# A nanobody against a VapC toxin

A tryptophan, the last of three in a row, sits at the end of a helix in our target, a VapC family toxin of a type II toxin-antitoxin system from Verrucomicrobiales. Around it lie short loops and helices rich in glutamate. The binder is a nanobody, which approaches this surface with its loops CDR1, CDR2 and CDR3.

Target sequence: MKLLLDTCAALWWWDGSSRLSAAAEAALEEQSNEVALHQVTFLEIAIKHSRGKLGIPKAPQALVAEALEEYELAYHRLGDRDIVRLATLPLHHRDPFDRLLIAHALEHSLTVVTSDSKFAEYGVSVLW

Starting nanobody: EVQLVESGGGLVQAGGSLRLSCVASGISSRLYYAAWYRQPPGNERDWVATIWLGSTEYADSVKGRFTVSRDNAKNTLYLQMNSLEPEDTATYYCWDKRKNIWGQGTLVTVSS

Predicted complex (target, then binder):
């Protein structure tokens, strides 16, 4: 499978949190799966850090760089196709970071690892 | 489920070296956030070293003498112990934070 982490799932996985579900953990650790981190998650981590809301005692650049290497993650950047796809999403109560992640997952046929069941309402494949 | 198995303990003379291994087996067996602890005879379990996100940390009592490392391809955590002292005598345990599981321990005895 080609998996895309949402921000909470990524942070819970890296911090060893029990809030990561057993099914998500098994899928993320399956060697035949490709796991991607999106640049939007790096952005959200940076914002959380600037607000004192990041629960991991590492600078955002160090955290992301070490996680990409240690967990062997693919790194996906925001592209124009994601932005075009975003414009076609239903206008529901959802923050812009989640909407960008959803658009990217739809555009590239990725399964999102997320505890937020509302992602499935956009027709994206969800794993939790 | 996931199991942790330590090995490499034994009897060693002061000033000597040992390398401990902790092999993780089972589904979801990668050791991303892991640590070594030790329990000296008649004492509580003490933290020794942690490996997490490319970082290593050590208890003051072992700094410069012990090195924690990991081989992700083998799902194995290592503890290289150099310049061993009788005070390093303990049962050494591997711990995985994600799964909150412990190995069975491996005994290290350092003689003078």
């Amino acid at each position: 499978m080609k998996l895309l982490l949402d921000t909470c799932a990524a942070l819970w996985w890296w911090d060893g949190s029990s809030r990561l579900s057993a099914a998500a953990e098994a899928a993320l650790e399956e060697q035949s799966n490709e796991v991607a981190l999106h640049q939007v998650t790096f952005l959200e981590i940076a914002i959380k850090h600037s607000r004192g809301k990041l629960g991991i005692p590492k600078a955002p650049q160090a955290l992301v760089a070490e996680a990409l290497e240690e967990y062997e993650l693919a790194y996906h950047r925001l592209g124009d196709r994601d932005i075009v796809r975003l414009a076609t999403l239903p206008l529901h109560h959802r923050d812009p970071f989640d909407r960008l992640l959803i658009a990217h997952a739809l555009e590239h046929s990725l399964t999102v690892v997320t505890s937020d069941s509302k992602f499935a309402e956009y027709g994206v494949s969800v794993l939790w | 489920e996931v199991q942790l198995v330590e090995s490499g303990g034994g009897l060693v003379q002061a000033g000597g070296s040992l390398r401990l291994s902790c092999v993780a087996s089972g589904i979801s067996s990668r050791l991303y956030y892991a640590a070594w602890y030790r329990q000296p005879p008649g004492n509580e379990r003490d933290w020794v070293a942690t490996i997490w996100l490319g970082s290593t940390e050590y208890a003051d009592s072992v700094k410069g003498r012990f090195t924690v490392s990991r081989d992700n391809a083998k799902n194995t955590l290592y503890l290289q112990m150099n310049s061993l002292e009788p005070e390093d005598t303990a049962t050494y345990y591997c711990w995985d934070k994600r799964k909150n599981i412990w190995g069975q321990g491996t005994l290290v005895t350092v003689s003078s």

Nothing here has been measured: every structure and every change in binding is a model's prediction. Residues are numbered sequentially along each chain, without an antibody numbering scheme. Each trial mutates the best nanobody so far, called the template, and is compared with it.

## CDR3 near the target's Glu25

The binder's Arg98 forms a salt bridge with target Glu25, hydrogen-bonds to the backbone of Ser17 and rests against Gly16 and Leu20. What does Arg98→Tyr do to the bound state? It is predicted to destabilise it greatly. No reliable pose emerges, so there are no new contacts to read. A stiff ring probably cannot reach the polar groups that a flexible arginine does.

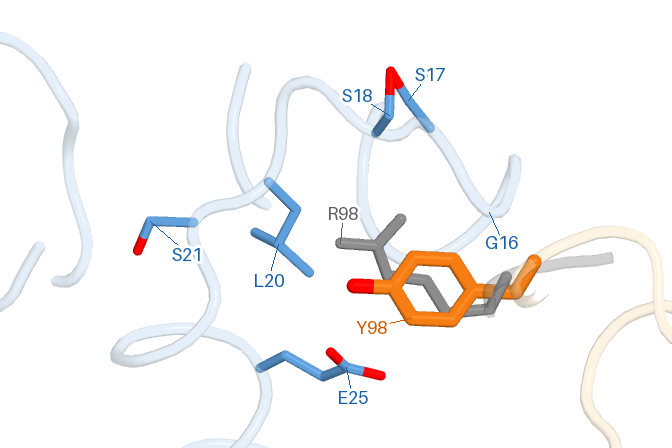
Arg98→Tyr, with the old side chain in gray, the new one in orange and target residues, including Gly16, Ser17 and Glu25, in blue. Dashes in these pictures mark polar contacts in a single prediction; the text counts only contacts that most of the models share.

## CDR2 and CDR1 along the acidic helices

Gly54, in the binder's CDR2, only grazes target Glu70. Could Gly54→Lys boost affinity? Yes, the model predicts a gain. The lysine forms salt bridges with target Glu69 and Glu70 and lies against Glu66, to which its backbone also hydrogen-bonds. The binder's framework Asn72 gains a hydrogen bond to Glu70 too. A long, positive side chain seems well matched to this row of carboxylates, and Lys54 joins the template.

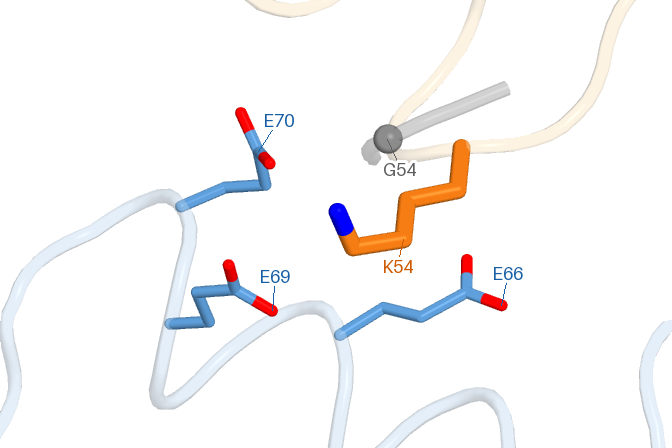
Gly54→Lys beside target Glu66, Glu69 and Glu70.

In CDR1, the binder's Tyr32 leans on target Tyr71. Does the Tyr32→Ile variant bind more tightly than the template? Yes, by prediction it does. Isoleucine touches both Glu70 and Tyr71 of the target, although the binder loses salt bridges from Arg30 to target Glu72 and from Lys97 to target Asp15. The more compact side chain may let the loop settle closer to the helix. Ile32 is carried forward.

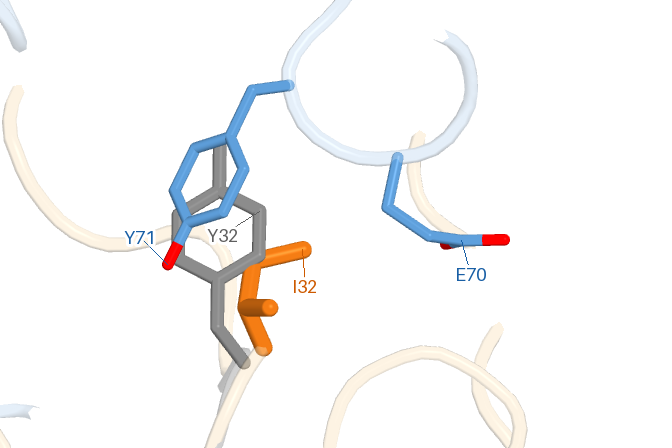
Tyr32→Ile beside target Glu70 and Tyr71.

The binder's Ser55 hydrogen-bonds to target Lys58. Does Ser55→Trp weaken binding? Yes, the predicted loss is large. The indole lies against target Pro57 and Lys58, but the hydrogen bond disappears, and the binder's Leu53 loses touch with Lys58. With these neighbours, the large ring may disturb how CDR2 sits. The template keeps its serine.

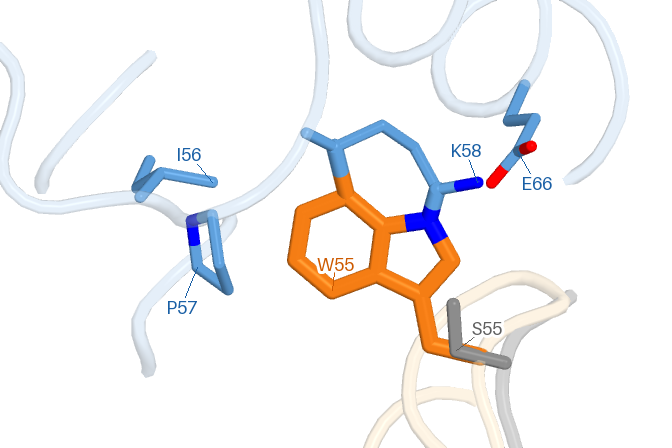
Ser55→Trp near target Ile56, Pro57, Lys58 and Glu66.

Leu53 of the binder sits among target Lys58, Glu66, Glu70 and Tyr71. Is Leu53→Phe an improvement? No, it is a predicted regression, and is set aside. The ring reaches target Trp14 and Ala67 and keeps the other partners except Lys58. These contacts look reasonable and do not explain the loss.

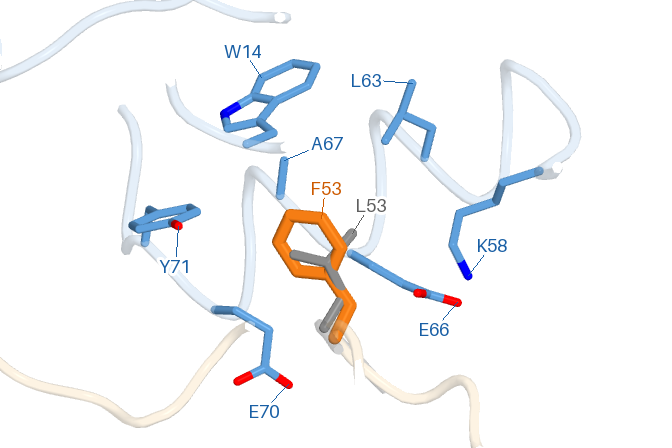
Leu53→Phe among target Trp14, Lys58, Glu66, Ala67, Glu70 and Tyr71.

The binder's Ile27, in CDR1, only brushes target Glu29 and Glu30. Is complex formation favoured or disfavoured by Ile27→Arg? Neither, as modelled, and the template stands. The arginine skims target Gln31 and forms no salt bridge. A positive charge apparently gains little from merely being near acidic residues.

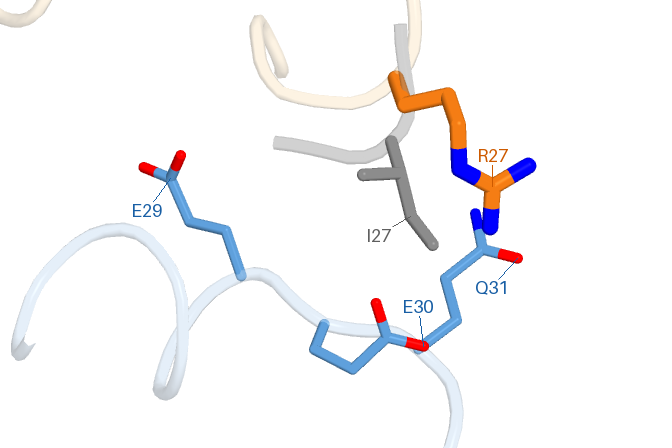
Ile27→Arg near target Glu29, Glu30 and Gln31.

## CDR3 against the target's backbone

In the current template, the binder's Arg98 hydrogen-bonds to the backbone of target Trp12, Gly16 and Ser17, and still pairs with Glu25. How does Arg98→Asp affect the bound state? The model destabilises it severely, and the mutation is dropped. Aspartate makes only glancing contact with target Trp13, Gly16, Glu25 and Tyr71. It is short, cannot donate side-chain hydrogen bonds to backbone carbonyls, and is probably repelled by Glu25.

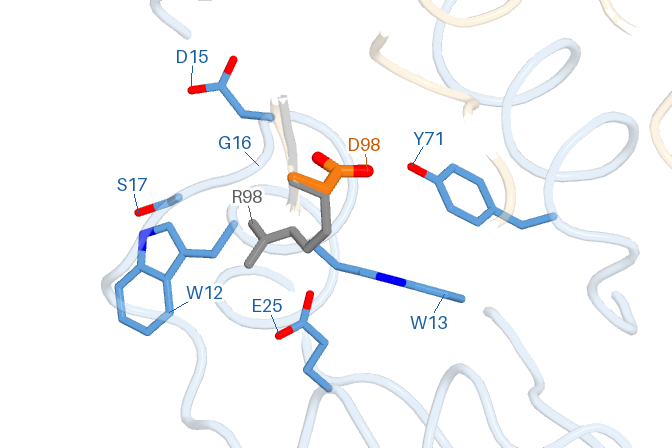
Arg98→Asp near target Trp12, Trp13, Gly16, Ser17 and Glu25.

Could Arg98→Tyr, replacing the same arginine now that Lys54 and Ile32 are present, raise affinity? No, it is again expected to reduce binding, though less drastically. This time there is a pose, with the ring against target Trp13, Gly16 and Glu25. The backbone hydrogen bonds and salt bridge are gone, and packing alone does not seem to replace them. Arginine stays.

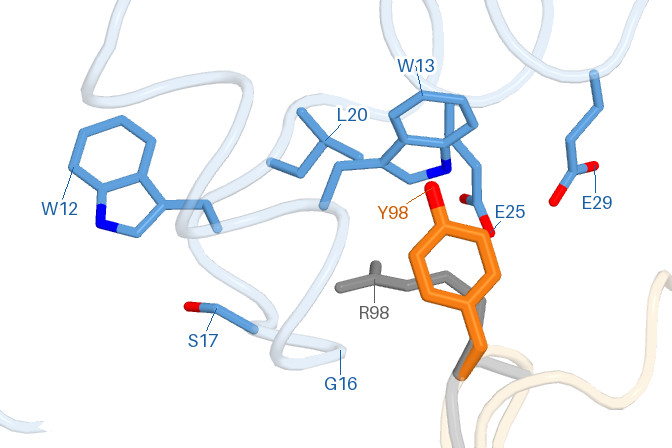
Arg98→Tyr near target Trp12, Trp13, Gly16, Ser17 and Glu25.

Does Arg98→Gln, at that same spot between the target's backbone and Glu25, give a tighter binder? No, it is predicted to bind about as tightly, so the template is unchanged. Glutamine hydrogen-bonds to the backbone of target Trp13 and to Tyr71, on which it also rests. Neither it nor the binder's Lys99 forms a salt bridge with Glu25. This suggests that position 98 needs a flexible hydrogen-bond donor more than it needs a charge.

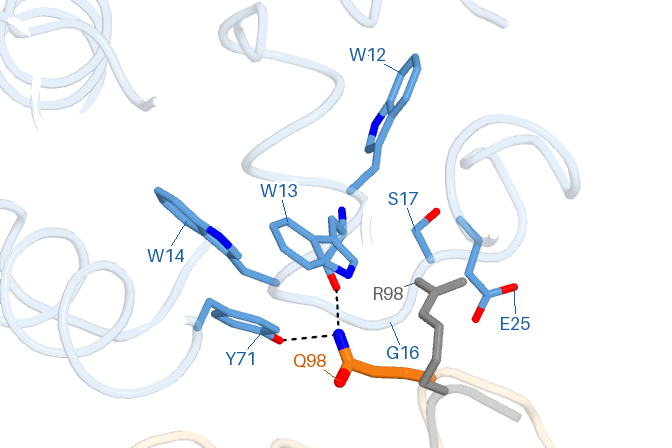
Arg98→Gln near target Trp13, Gly16, Ser17, Glu25 and Tyr71.

## The patch around the target's Trp14 and the CDR1 rim

The binder's Trp52 hydrogen-bonds to the backbone of target Trp14 and covers Ile56, Pro57 and Lys58. Does Trp52→Met weaken binding? Yes, sharply in the prediction, which finds no dependable pose. Methionine is hydrophobic too, but it lacks the indole's broad face and its NH donor, and either could matter here. Trp52 remains.

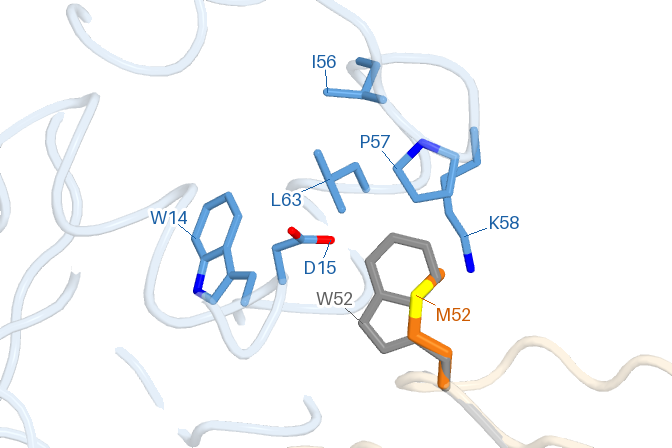
Trp52→Met near target Trp14, Ile56, Pro57, Lys58 and Leu63.

Ser29, in the binder's CDR1, has no consistent partner on the target. Does Ser29→Gly improve on the template? No, predicted binding is neither better nor worse, and serine is kept. Glycine finds no partner either, so there seems to be little to gain or lose in this pose.

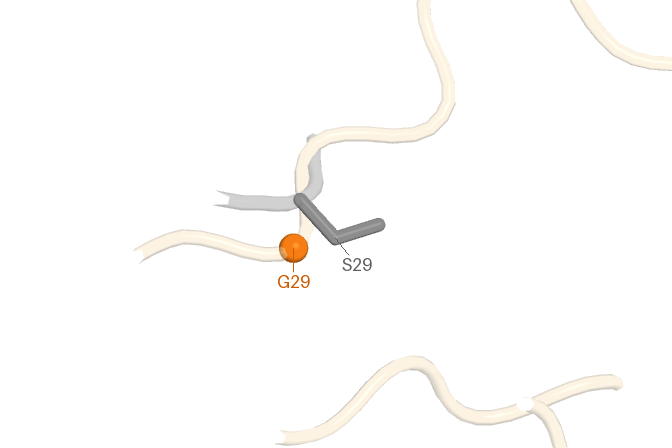
Ser29→Gly, with no target residue close enough to be drawn.

The binder's Leu53 still lies against target Lys58, Glu66, Glu70 and Tyr71. Does Leu53→Lys favour or disfavour the complex? The model strongly disfavours it and cannot place the variant with confidence, so it is discarded. Despite the nearby glutamates, this position probably points into a sheltered, nonpolar hollow by target Trp14 and Ala67, where burying a charge is costly.

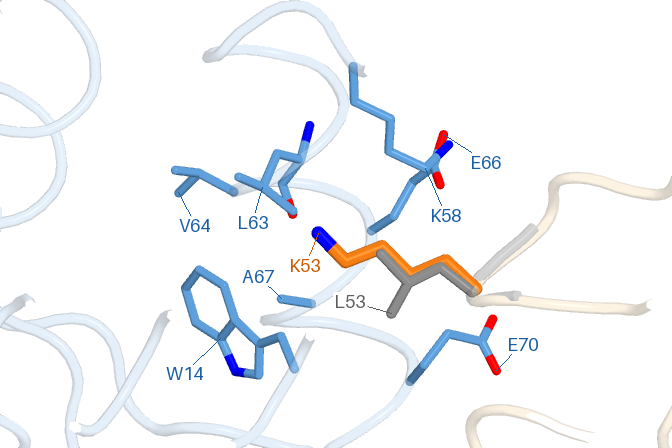
Leu53→Lys, with the variant laid onto the earlier design's pose, near target Trp14, Leu63, Glu66, Ala67 and Glu70.

## The loops around the target's Glu70 and Tyr71

The next trial combines Leu53→Phe, Ser55→Trp and Lys99→Arg. In the template, Leu53 has the contacts just described, Ser55 hydrogen-bonds to target Lys58, and Lys99 pairs with target Glu25. What happens to the bound state? It is predicted to be greatly stabilised, and all three mutations enter the template.

Phe53 touches target Trp14, Glu66, Ala67, Glu70 and Tyr71, as it did alone. Trp55 now lies on target Lys58, Ala62 and Glu66, away from Pro57, and Arg99 keeps the salt bridge to Glu25. The binder's Ser29 gains contacts with target Glu25 and Glu29, while its Lys54 loses the salt bridge to Glu70 and the backbone hydrogen bond to Glu66. Both aromatic mutations scored as losses singly, so they may fit only as a pair. However, Arg99 is never tested alone, and this trial cannot divide the credit.

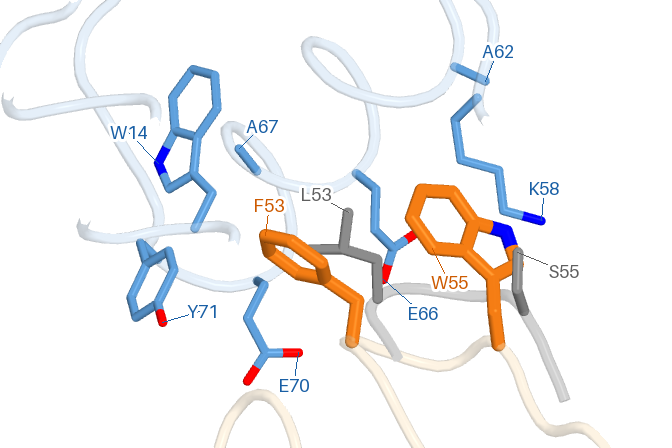
Leu53→Phe and Ser55→Trp near target Trp14, Lys58, Ala62, Glu66, Ala67, Glu70 and Tyr71.

The binder's Ile32 rests on target Glu70 and Tyr71, its Lys97 binds Asp15 through a salt bridge and a hydrogen bond to the backbone, and its Arg99 pairs with Glu25. Could Ile32→Val, Lys97→Met and Arg99→Tyr together boost affinity? No, a steep fall is predicted, with no trustworthy pose, and none is kept. Removing positive charges that face acidic partners is a plausible cause, but the shorter valine may contribute too.

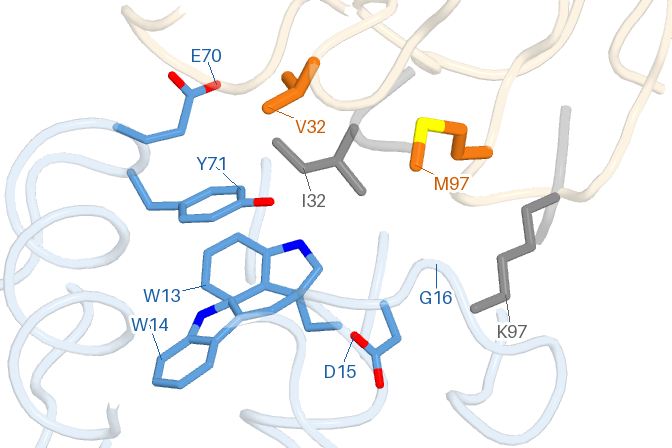
Ile32→Val and Lys97→Met near target Trp13, Trp14, Asp15, Glu70 and Tyr71.

The binder's Phe53 spans target Trp14, Glu66, Ala67, Glu70 and Tyr71. Does reverting it with Phe53→Leu tighten binding? No, the variant is predicted to bind far less tightly. Leucine retains only Tyr71, and the binder's Arg30 and Ile32 lose contacts with target Glu70. Phenylalanine therefore stays. It matters alongside Trp55 and Arg99 even though leucine was preferred without them, so the best side chain here appears to depend on the rest of the binder.

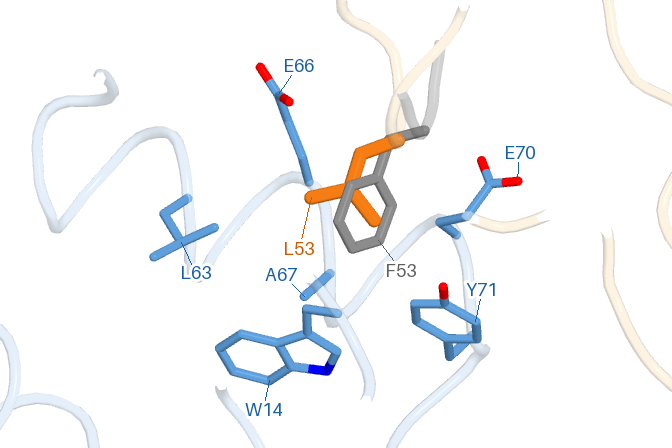
Phe53→Leu near target Trp14, Glu66, Ala67, Glu70 and Tyr71.

Ile32→Tyr is another reversion, replacing the binder side chain that lies on target Glu70 and Tyr71. Does it weaken binding? Yes, the computed loss is large, and isoleucine is retained. Tyrosine touches only Tyr71, while the binder's Arg30 loses its salt bridge to target Glu70 and its Ser29 no longer rests on Glu25. The bulky ring probably holds CDR1 away from the surface.

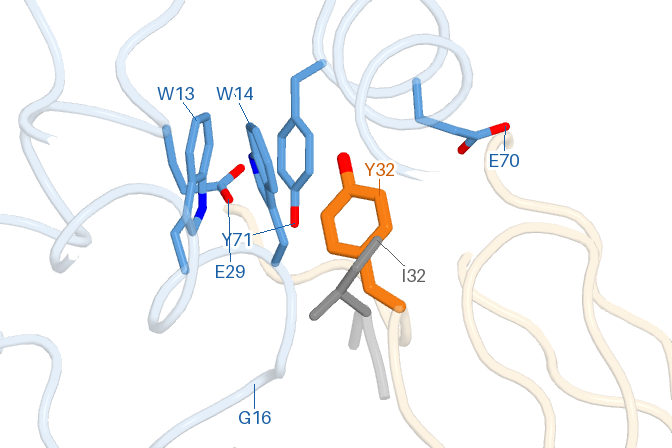
Ile32→Tyr near target Trp13, Glu29, Glu70 and Tyr71.

The binder's Arg30 forms salt bridges with target Glu29 and Glu70, hydrogen-bonds to the backbone of Glu70 and lies against Tyr71. Is Arg30→Pro an improvement? No, the model predicts a major regression, and arginine stays. Proline hardly reaches Glu70, and the binder's Ser29 loses its contacts while Ser28 picks up target Glu29 and Gln31. Both the missing charge and a reshaped loop are likely to contribute.

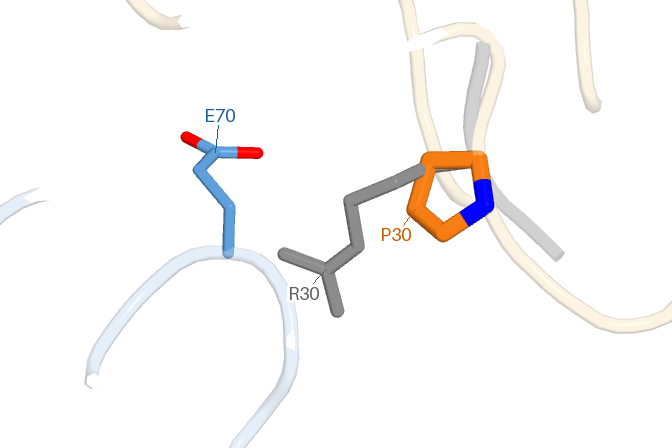
Arg30→Pro beside target Glu70, with the old binder laid onto the new pose.

Does Phe53→Val, replacing the binder ring that reaches from target Trp14 to Tyr71, favour or disfavour the complex? It is predicted to disfavour it heavily, leaving no credible pose. Valine is nonpolar but probably too short to fill the hollow, so the template keeps phenylalanine.

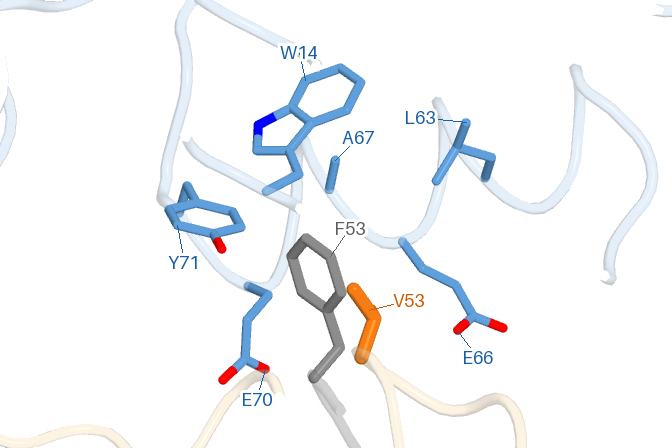
Phe53→Val near target Trp14, Leu63, Glu66, Ala67, Glu70 and Tyr71.

## What this target wants from a binder

The best design carries Tyr32→Ile, Leu53→Phe, Gly54→Lys, Ser55→Trp and Lys99→Arg. It is predicted to bind far better than the starting nanobody, with a confidently modelled interface.

Final nanobody: EVQLVESGGGLVQAGGSLRLSCVASGISSRLIYAAWYRQPPGNERDWVATIWFKWTEYADSVKGRFTVSRDNAKNTLYLQMNSLEPEDTATYYCWDKRRNIWGQGTLVTVSS

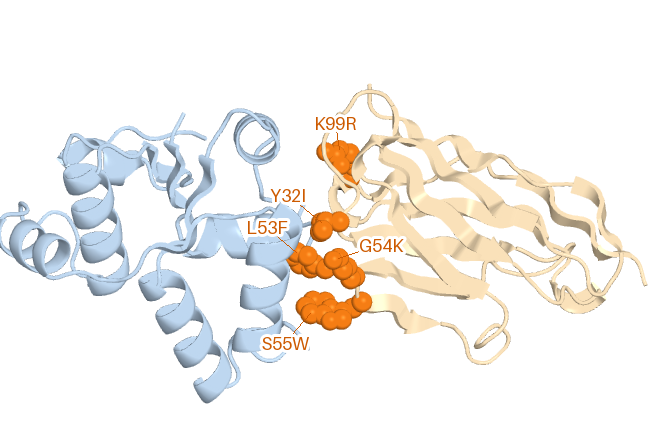
The whole final complex, with the target in pale blue, the binder in pale orange and the side chains that differ from the start as orange spheres.

The predictions favor an aromatic CDR2. The binder's Trp52 reaches the backbone of target Trp14 and covers the loop from Ile56 to Lys58, while its Phe53 fills the space between Trp14 and Tyr71. Phe53 and Trp55 are favored only in the combination that includes both with Arg99. At binder position 32, the preference is for compact, nonpolar isoleucine over tyrosine.

Around this core, the predictions favor positive side chains that reach an acidic partner: binder Arg30 to target Glu29 and Glu70, and Lys54 to Glu69. Binder Lys97 and Arg99 similarly meet target Asp15 and Glu25, though neither is tested alone. Position 98 calls for a flexible donor to the target's backbone, with glutamine doing about as well as arginine. Positions 27 and 29 make little difference in the trials that change them.

The modelled results advise against aspartate or tyrosine at 98, methionine at 52, proline at 30, and a charged or short side chain at 53.